The target is a bacterial protein annotated as a rhodanese-related sulfurtransferase, possibly a single domain of it. The site spans helices and adjoining loops, where tryptophans lie between arginines and aspartates.

Target sequence: MFGKGKQEPQAPRDWFDDGGSQLAWLQAWYMSNCDGDWEHSYGVSIDTLDNPGWSVRISLVGSWLSDRPFERVTVERAEHDWVHAWVEGDDFRIMCGPLNLSEGLWMFREWVRPDWMNQGNNGTT

Starting minibinder, 64 residues: SIDDELDRLLAAGTMTIEQLQAYVERMERIAADLQRSGAPDSQFFRAMHYLNRLRTAKAKVEAQ

Computed backbone of the complex, before any changes:
Amino acid sequence: MFGKGKQEPQAPRDWFDDGGSQLAWLQAWYMSNCDGDWEHSYGVSIDTLDNPGWSVRISLVGSWLSDRPFERVTVERAEHDWVHAWVEGDDFRIMCGPLNLSEGLWMFREWVRPDWMNQGNNGTT
Amino acid sequence: SIDDELDRLLAAGTMTIEQLQAYVERMERIAADLQRSGAPDSQFFRAMHYLNRLRTAKAKVEAQ
Repeated sequence: MFGKGKQEPQAPRDWFDDGGSQLAWLQAWYMSNCDGDWEHSYGVSIDTLDNPGWSVRISLVGSWLSDRPFERVTVERAEHDWVHAWVEGDDFRIMCGPLNLSEGLWMFREWVRPDWMNQGNNGTT
Repeated sequence: SIDDELDRLLAAGTMTIEQLQAYVERMERIAADLQRSGAPDSQFFRAMHYLNRLRTAKAKVEAQ
């Protein structure tokens, strides 16, 4: 026994810590919207394309992003190296090549919190 | 911590509309400050998680 007086150690996982992973970041976004109600009607879907590739739909319903503009992204480097991202209705959409899923998720992350990527630079270089 | 306290209170479902509104307003201020200061995503998303749960809880009590 370690002889801890008052408390057990804190829970080992912070649900909102992304560990530098784009997938873990998306999990944190998703969890932040889970309020006991939203997740029963809305969410995230990730499917494969037969081209091949990935198709992602991220619901923006109920979020502060619903009215936030997003300029469509079209990146095409090679037959299997491409990413398209756009907002369609209340969804953020990604379609991408088979190895571009993390890149596509990064585009969503950058749109949601670009200032956070520059934390410590509140309006400076 | 406030987070642990809110988790217990939300699970119990015992807050009045006035109590829920007070917590909503507090969490709105916290989230706005985190956004304005460019705080780490983990802090912002955690604040938004509790704000969203409080808003939904308040709406459910109001609908009763």

At the start, the binder meets the target mainly through helix 3, which runs from target Arg113, past Trp25, Trp29 and Trp64, to the loop carrying Asp35. All structures and binding effects here are computed, not measured. Each candidate applies edits to the baseline, the best binder so far.

F45L probably leaves the binder holding the target more tightly, by prediction, and becomes the baseline. On helix 3, Phe45 lies against target Phe16, Trp25, Ala28, Trp29, Ser32 and Val112. Leucine gives up Phe16 and Val112 but keeps the rest, so a smaller aliphatic side chain may fit this hydrophobic patch more comfortably.

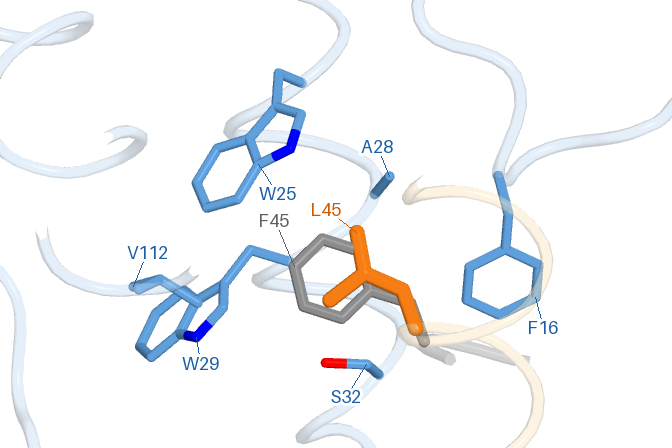
F45L, with the old side chain gray, the new one orange and target residues, including Trp25, Ala28 and Trp29, blue. Throughout, dashed lines are the polar contacts of just the one model drawn; the text counts only contacts that most of the models share.

Computed ranking places M48R+N52K above the baseline, and both helix 3 edits are kept. Arg48 rests on target Trp64 as methionine did. Lys52 trades a hydrogen bond to the backbone of target Ser32 for one to that of Asn33, and adds a salt bridge to Asp35. Charge pairing is a plausible cause, though neither edit is tested alone.

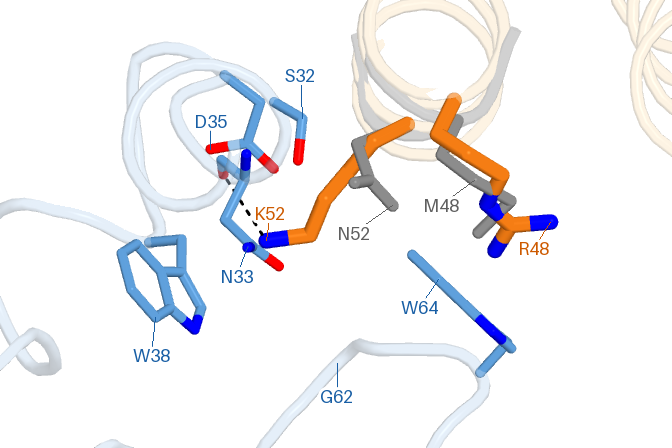
M48R+N52K beside target Ser32, Asn33, Asp35 and Trp64.

In this binder, D41T is predicted to reduce binding sharply, and it is dropped. Asp41, at the start of helix 3, hydrogen-bonds to target Trp25 and forms a salt bridge with Arg113. Neutral threonine still touches Trp25 but makes neither bond. A new salt bridge from binder Arg46 to target Asp14 apparently cannot compensate.

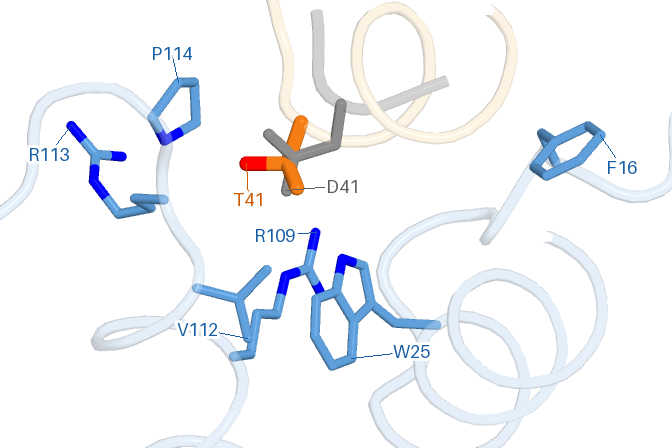
D41T near target Trp25, Arg109 and Arg113.

When Q35N+S37R+Q43E+F44W is modeled, the complex is stabilized, and the set is carried forward. On helix 2, Gln35 only grazes target Arg113 in the baseline, whereas Asn35 hydrogen-bonds to it and to the Thr124 backbone. On helix 3, the larger ring of Trp44 adds target Val112 to its contacts with Trp64 and Arg113. Binder positions 37 and 43 make no lasting contact before or after, so the other two edits are the likelier contributors.

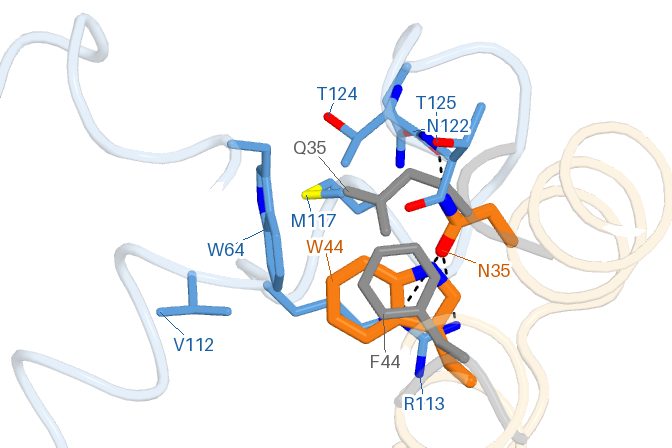
Q35N+F44W with target Trp64, Val112, Arg113 and Thr124.

R36T+W44A is expected to leave the binder holding the target far less tightly, so the baseline stays. Position 36, on helix 2, only brushes target Gly120 with either residue. Alanine at 44 loses the ring's contacts with target Trp64, Val112 and Arg113, the binder shifts, and its Ala39 backbone no longer bonds to Arg113. The missing ring is the likelier cause.

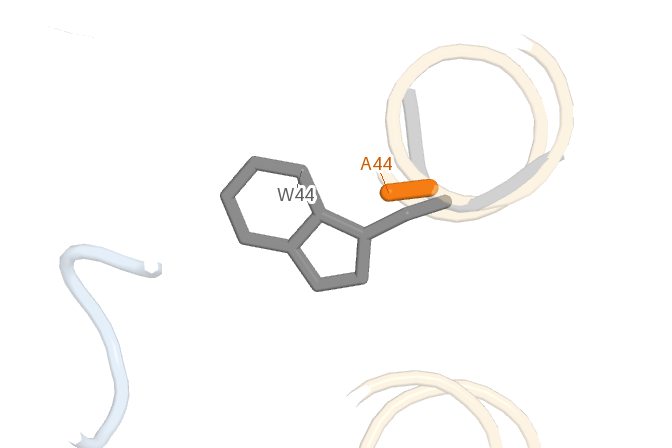
W44A, with the old binder laid onto the new pose and no target residue close enough to draw.

The prediction for N35Q+W44F+R48M+K52N falls far below the baseline, and the set is discarded. These edits restore starting residues, giving up contacts with target Thr124, Val112 and Asn33 and the salt bridge to Asp35. Binder Lys60 also loses its salt bridge to target Asp37. This supports the earlier gains as a group without separating them.

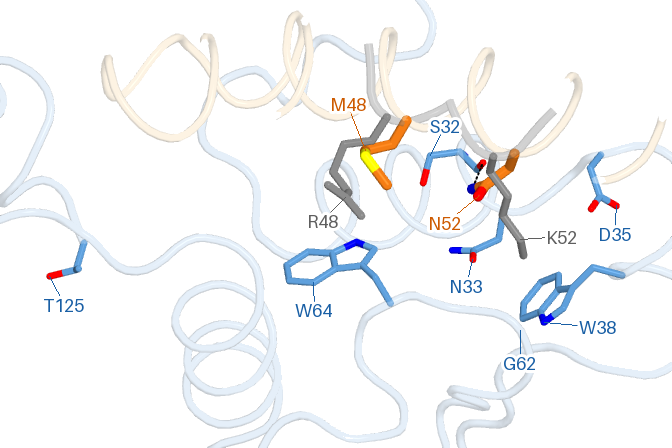
R48M+K52N near target Ser32, Asn33, Asp35 and Trp64.

In this binder, P40Q+D41H+W44Q+R48N greatly reduces predicted binding and is not kept. The candidate cannot be placed reliably, so its contacts are unknown. Loop residue Pro40 hardly meets the target, but Asp41 now pairs with both target Arg109 and Arg113, and Trp44 and Arg48 lean on target Trp64. Removing the acid and this packing together may be too much.

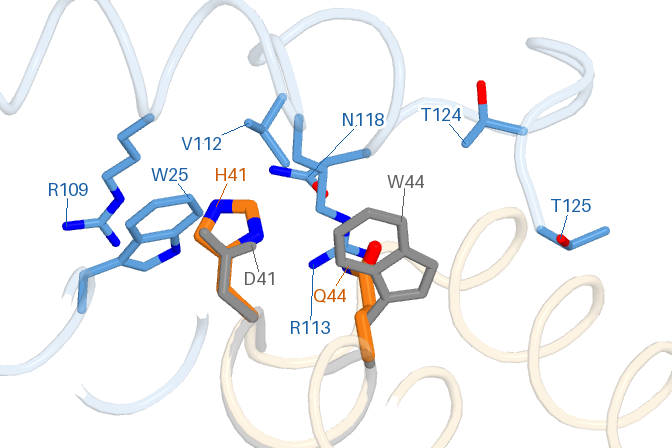
D41H+W44Q laid onto the earlier pose, near target Trp25, Arg109, Val112 and Arg113.

When G38V+P40S+D41E+K52R is modeled, the complex is strongly destabilized, and the baseline stands. No dependable arrangement emerges. The charges at 41 and 52 are preserved, but the longer side chains may fit poorly against the target's arginines and Asp35. Replacing glycine and proline could also reshape the binder loop leading into helix 3.

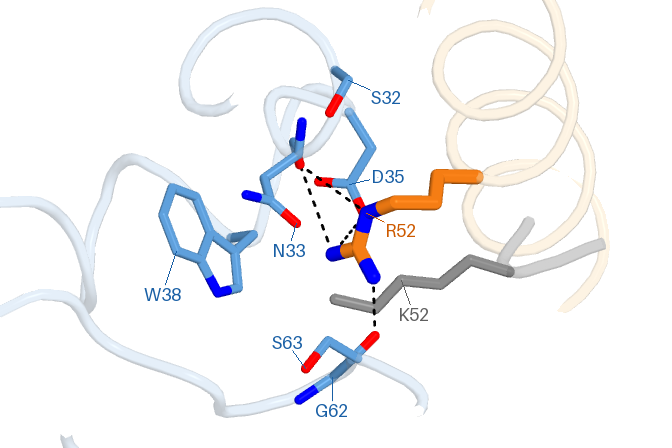
K52R beside target Asn33, Asp35 and Trp38.

A39M+D41N+R48Q+K52F probably leaves binding much weaker, as computed, and is set aside. Its placement is again uncertain. In the baseline, the Ala39 backbone bonds to target Arg113, Arg48 lies on target Trp64, and Asp41 and Lys52 form salt bridges on opposite sides of the site. Neutral replacements cannot form those bridges, which may explain the loss.

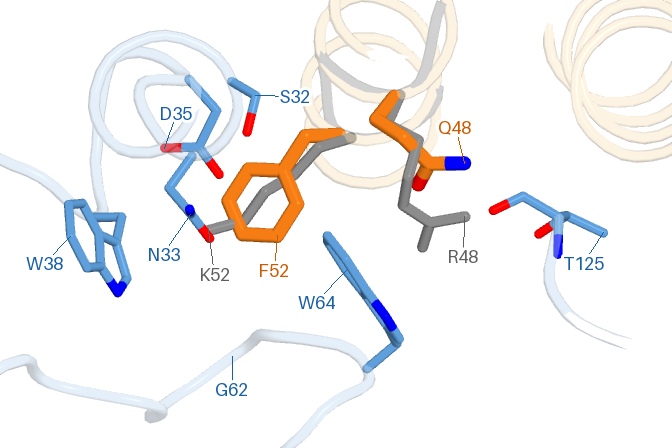
R48Q+K52F laid onto the earlier pose, near target Asn33, Asp35 and Trp64.

Computed ranking puts I30L about level with the baseline, which keeps isoleucine. Neither side chain at this helix 2 position holds a contact with the target, so exchanging similar hydrophobic residues plausibly matters little.

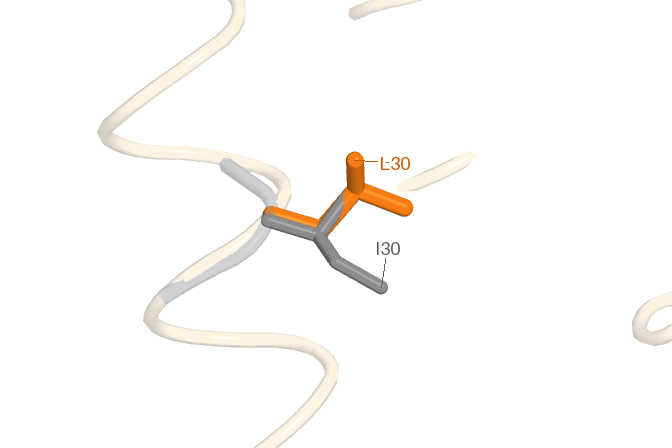
I30L, with no target residue near enough to draw.

In this binder, A32G does not appreciably alter predicted binding and is not adopted. Ala32, on helix 2, only skims target Thr125, and the loss of that touch with glycine seems to cost little.

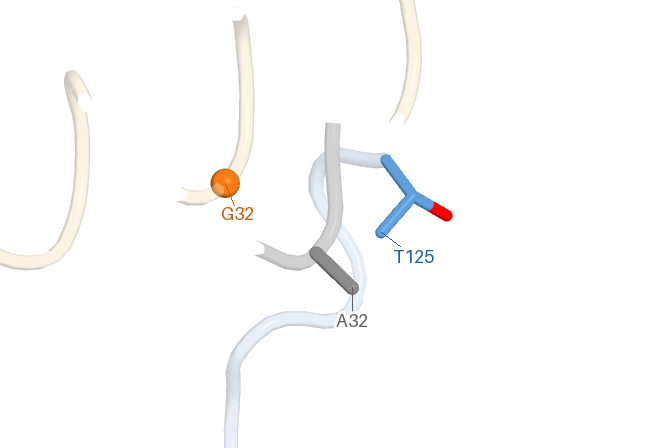
A32G next to target Thr125.

When N35E+P40S+H49Y+K52N is modeled, the complex is destabilized, and the edits are dropped. Glu35 lies against target Trp116 in place of bonding to Arg113 and Thr124, while Ser40 stays peripheral. On helix 3, Tyr49 retains packing with target Met31 and Ser32 and adds Phe16, but lacks histidine's hydrogen bonds to the Met31 and Cys34 backbone. The salt bridges from binder positions 52 and 60 also go. These polar losses seem to outweigh a new bond from binder Ser42 to target Asp14.

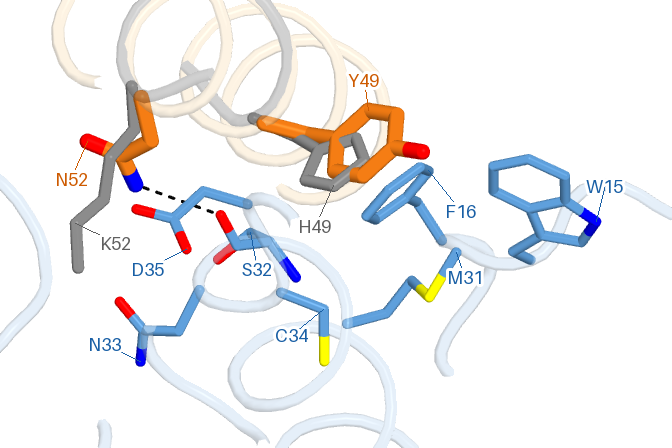
H49Y+K52N, with the old binder laid onto the new pose, near target Phe16, Met31, Cys34 and Asp35.

A31Y is expected to leave the binder holding the target more tightly, and it joins the baseline. Ala31, on helix 2, has no stable contact, whereas tyrosine reaches target Trp64. The binder shifts, and its Arg48 now meets target Trp29 and hydrogen-bonds to Ser32 and Asn33. In exchange, binder Trp44 leaves target Trp64, and binder Lys60 loses its salt bridge to target Asp37. The gain belongs to this edit, though it may come from the repositioning as much as from aromatic packing.

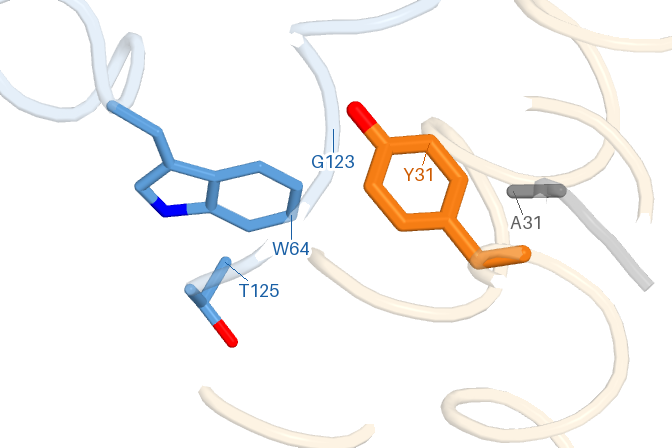
A31Y with target Trp64, Gly123 and Thr125.

The prediction places Y31D+R55E far below the baseline, so neither edit is kept. Tyr31 and helix 3 residue Arg55 both rest against target Trp64. The candidate has no trustworthy placement, but carboxylates are likely poor substitutes for a ring and a long cationic side chain beside an indole.

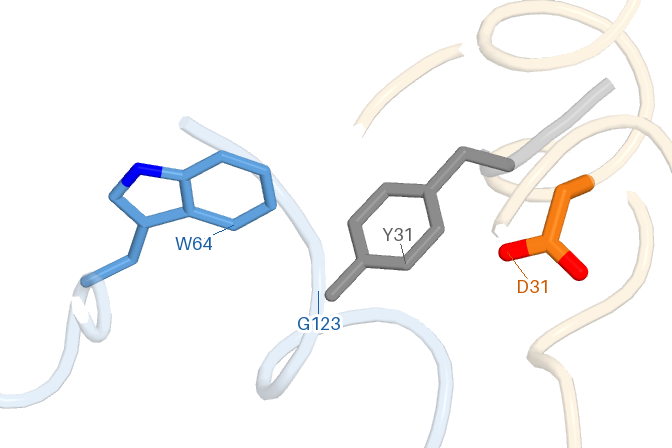
Y31D laid onto the earlier pose, near target Trp64 and Gly123.

In this binder, Y31F+L45V+L51R+K52R cuts predicted binding steeply and is rejected. In the baseline, Tyr31, Leu51 and Lys52 all touch target Trp64, and Leu45 sits against target Trp25 and Trp29. Valine may be too short, or the new arginines may crowd helix 3 with bulk and charge. Without a reliable structure, the contacts cannot settle the cause.

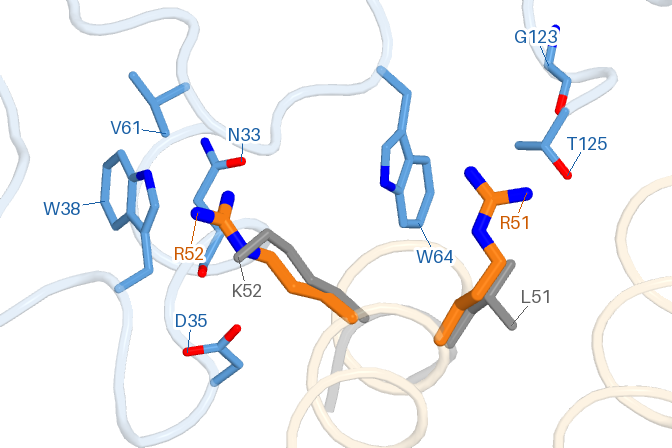
L51R+K52R laid onto the earlier pose, near target Asn33, Asp35 and Trp64.

When D33E+N35Q+R48M+K52N is modeled, the complex is greatly destabilized, and the baseline is unchanged. On helix 2, position 33 stays off the target and Gln35 meets target Trp116. Met48 cannot make arginine's hydrogen bonds to target Ser32, Asn33 and Ser63, and Asn52 forfeits the salt bridge to target Asp35. The binder shifts, picking up target Phe16 and Pro114, but its Tyr31 and Leu51 leave Trp64 and its Ala39 loses the bond to Arg113. The edits at 48 and 52 are the likeliest causes.

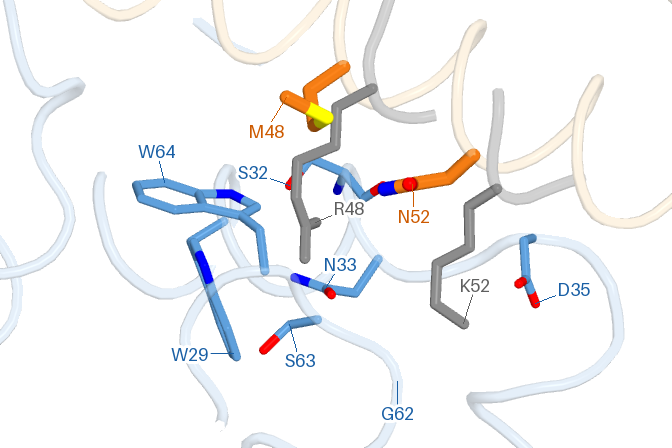
R48M+K52N among target Ser32, Asn33, Asp35, Ser63 and Trp64.

The best design overall carries A31Y+Q35N+S37R+Q43E+F44W+F45L+M48R+N52K. It is predicted to bind far better than the starting design, and its interface is modeled with confidence.

Final sequence: SIDDELDRLLAAGTMTIEQLQAYVERMERIYADLNRRGAPDSEWLRARHYLKRLRTAKAKVEAQ

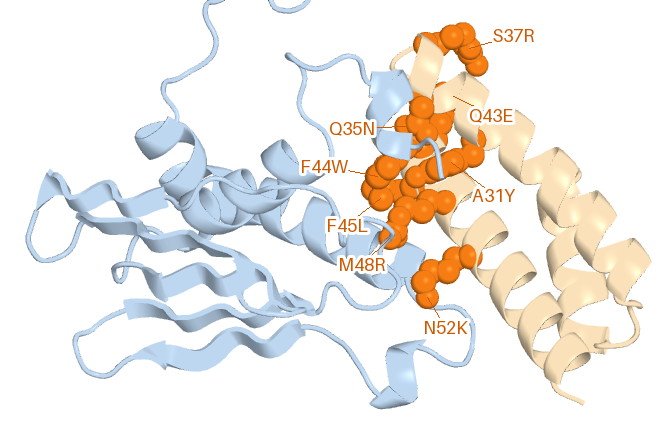
The whole final complex, with the target pale blue, the binder pale orange and side chains that differ from the start as orange spheres.

The predictions favor a binder helix with a hydrophobic middle and a complementary charge on either side. Binder position 41 wants aspartate, which pairs with target Arg109 and Arg113 and bonds to Trp25, while the nearby binder Ala39 backbone also holds Arg113. Position 52 favors lysine, facing target Asp35. Between them, the preferences are leucine at 45 for the target's Trp25 and Trp29 patch, tryptophan at 44 for Val112 and Arg113, arginine at 48 for Ser32 and Asn33, and histidine at 49 for the Met31 and Cys34 backbone. Tyrosine at 31 joins binder Leu51 and Arg55 around target Trp64. The evidence is cleanest at 31, 41 and 45, each edited alone; the other preferences are inferred from combined edits.

The predictions disfavor neutralizing 41 or 52, stripping the ring from 44, and placing acids beside target Trp64. Even swaps that preserve charge at 41 and 52 deserve caution, since they appear only in combinations predicted to bind far more weakly.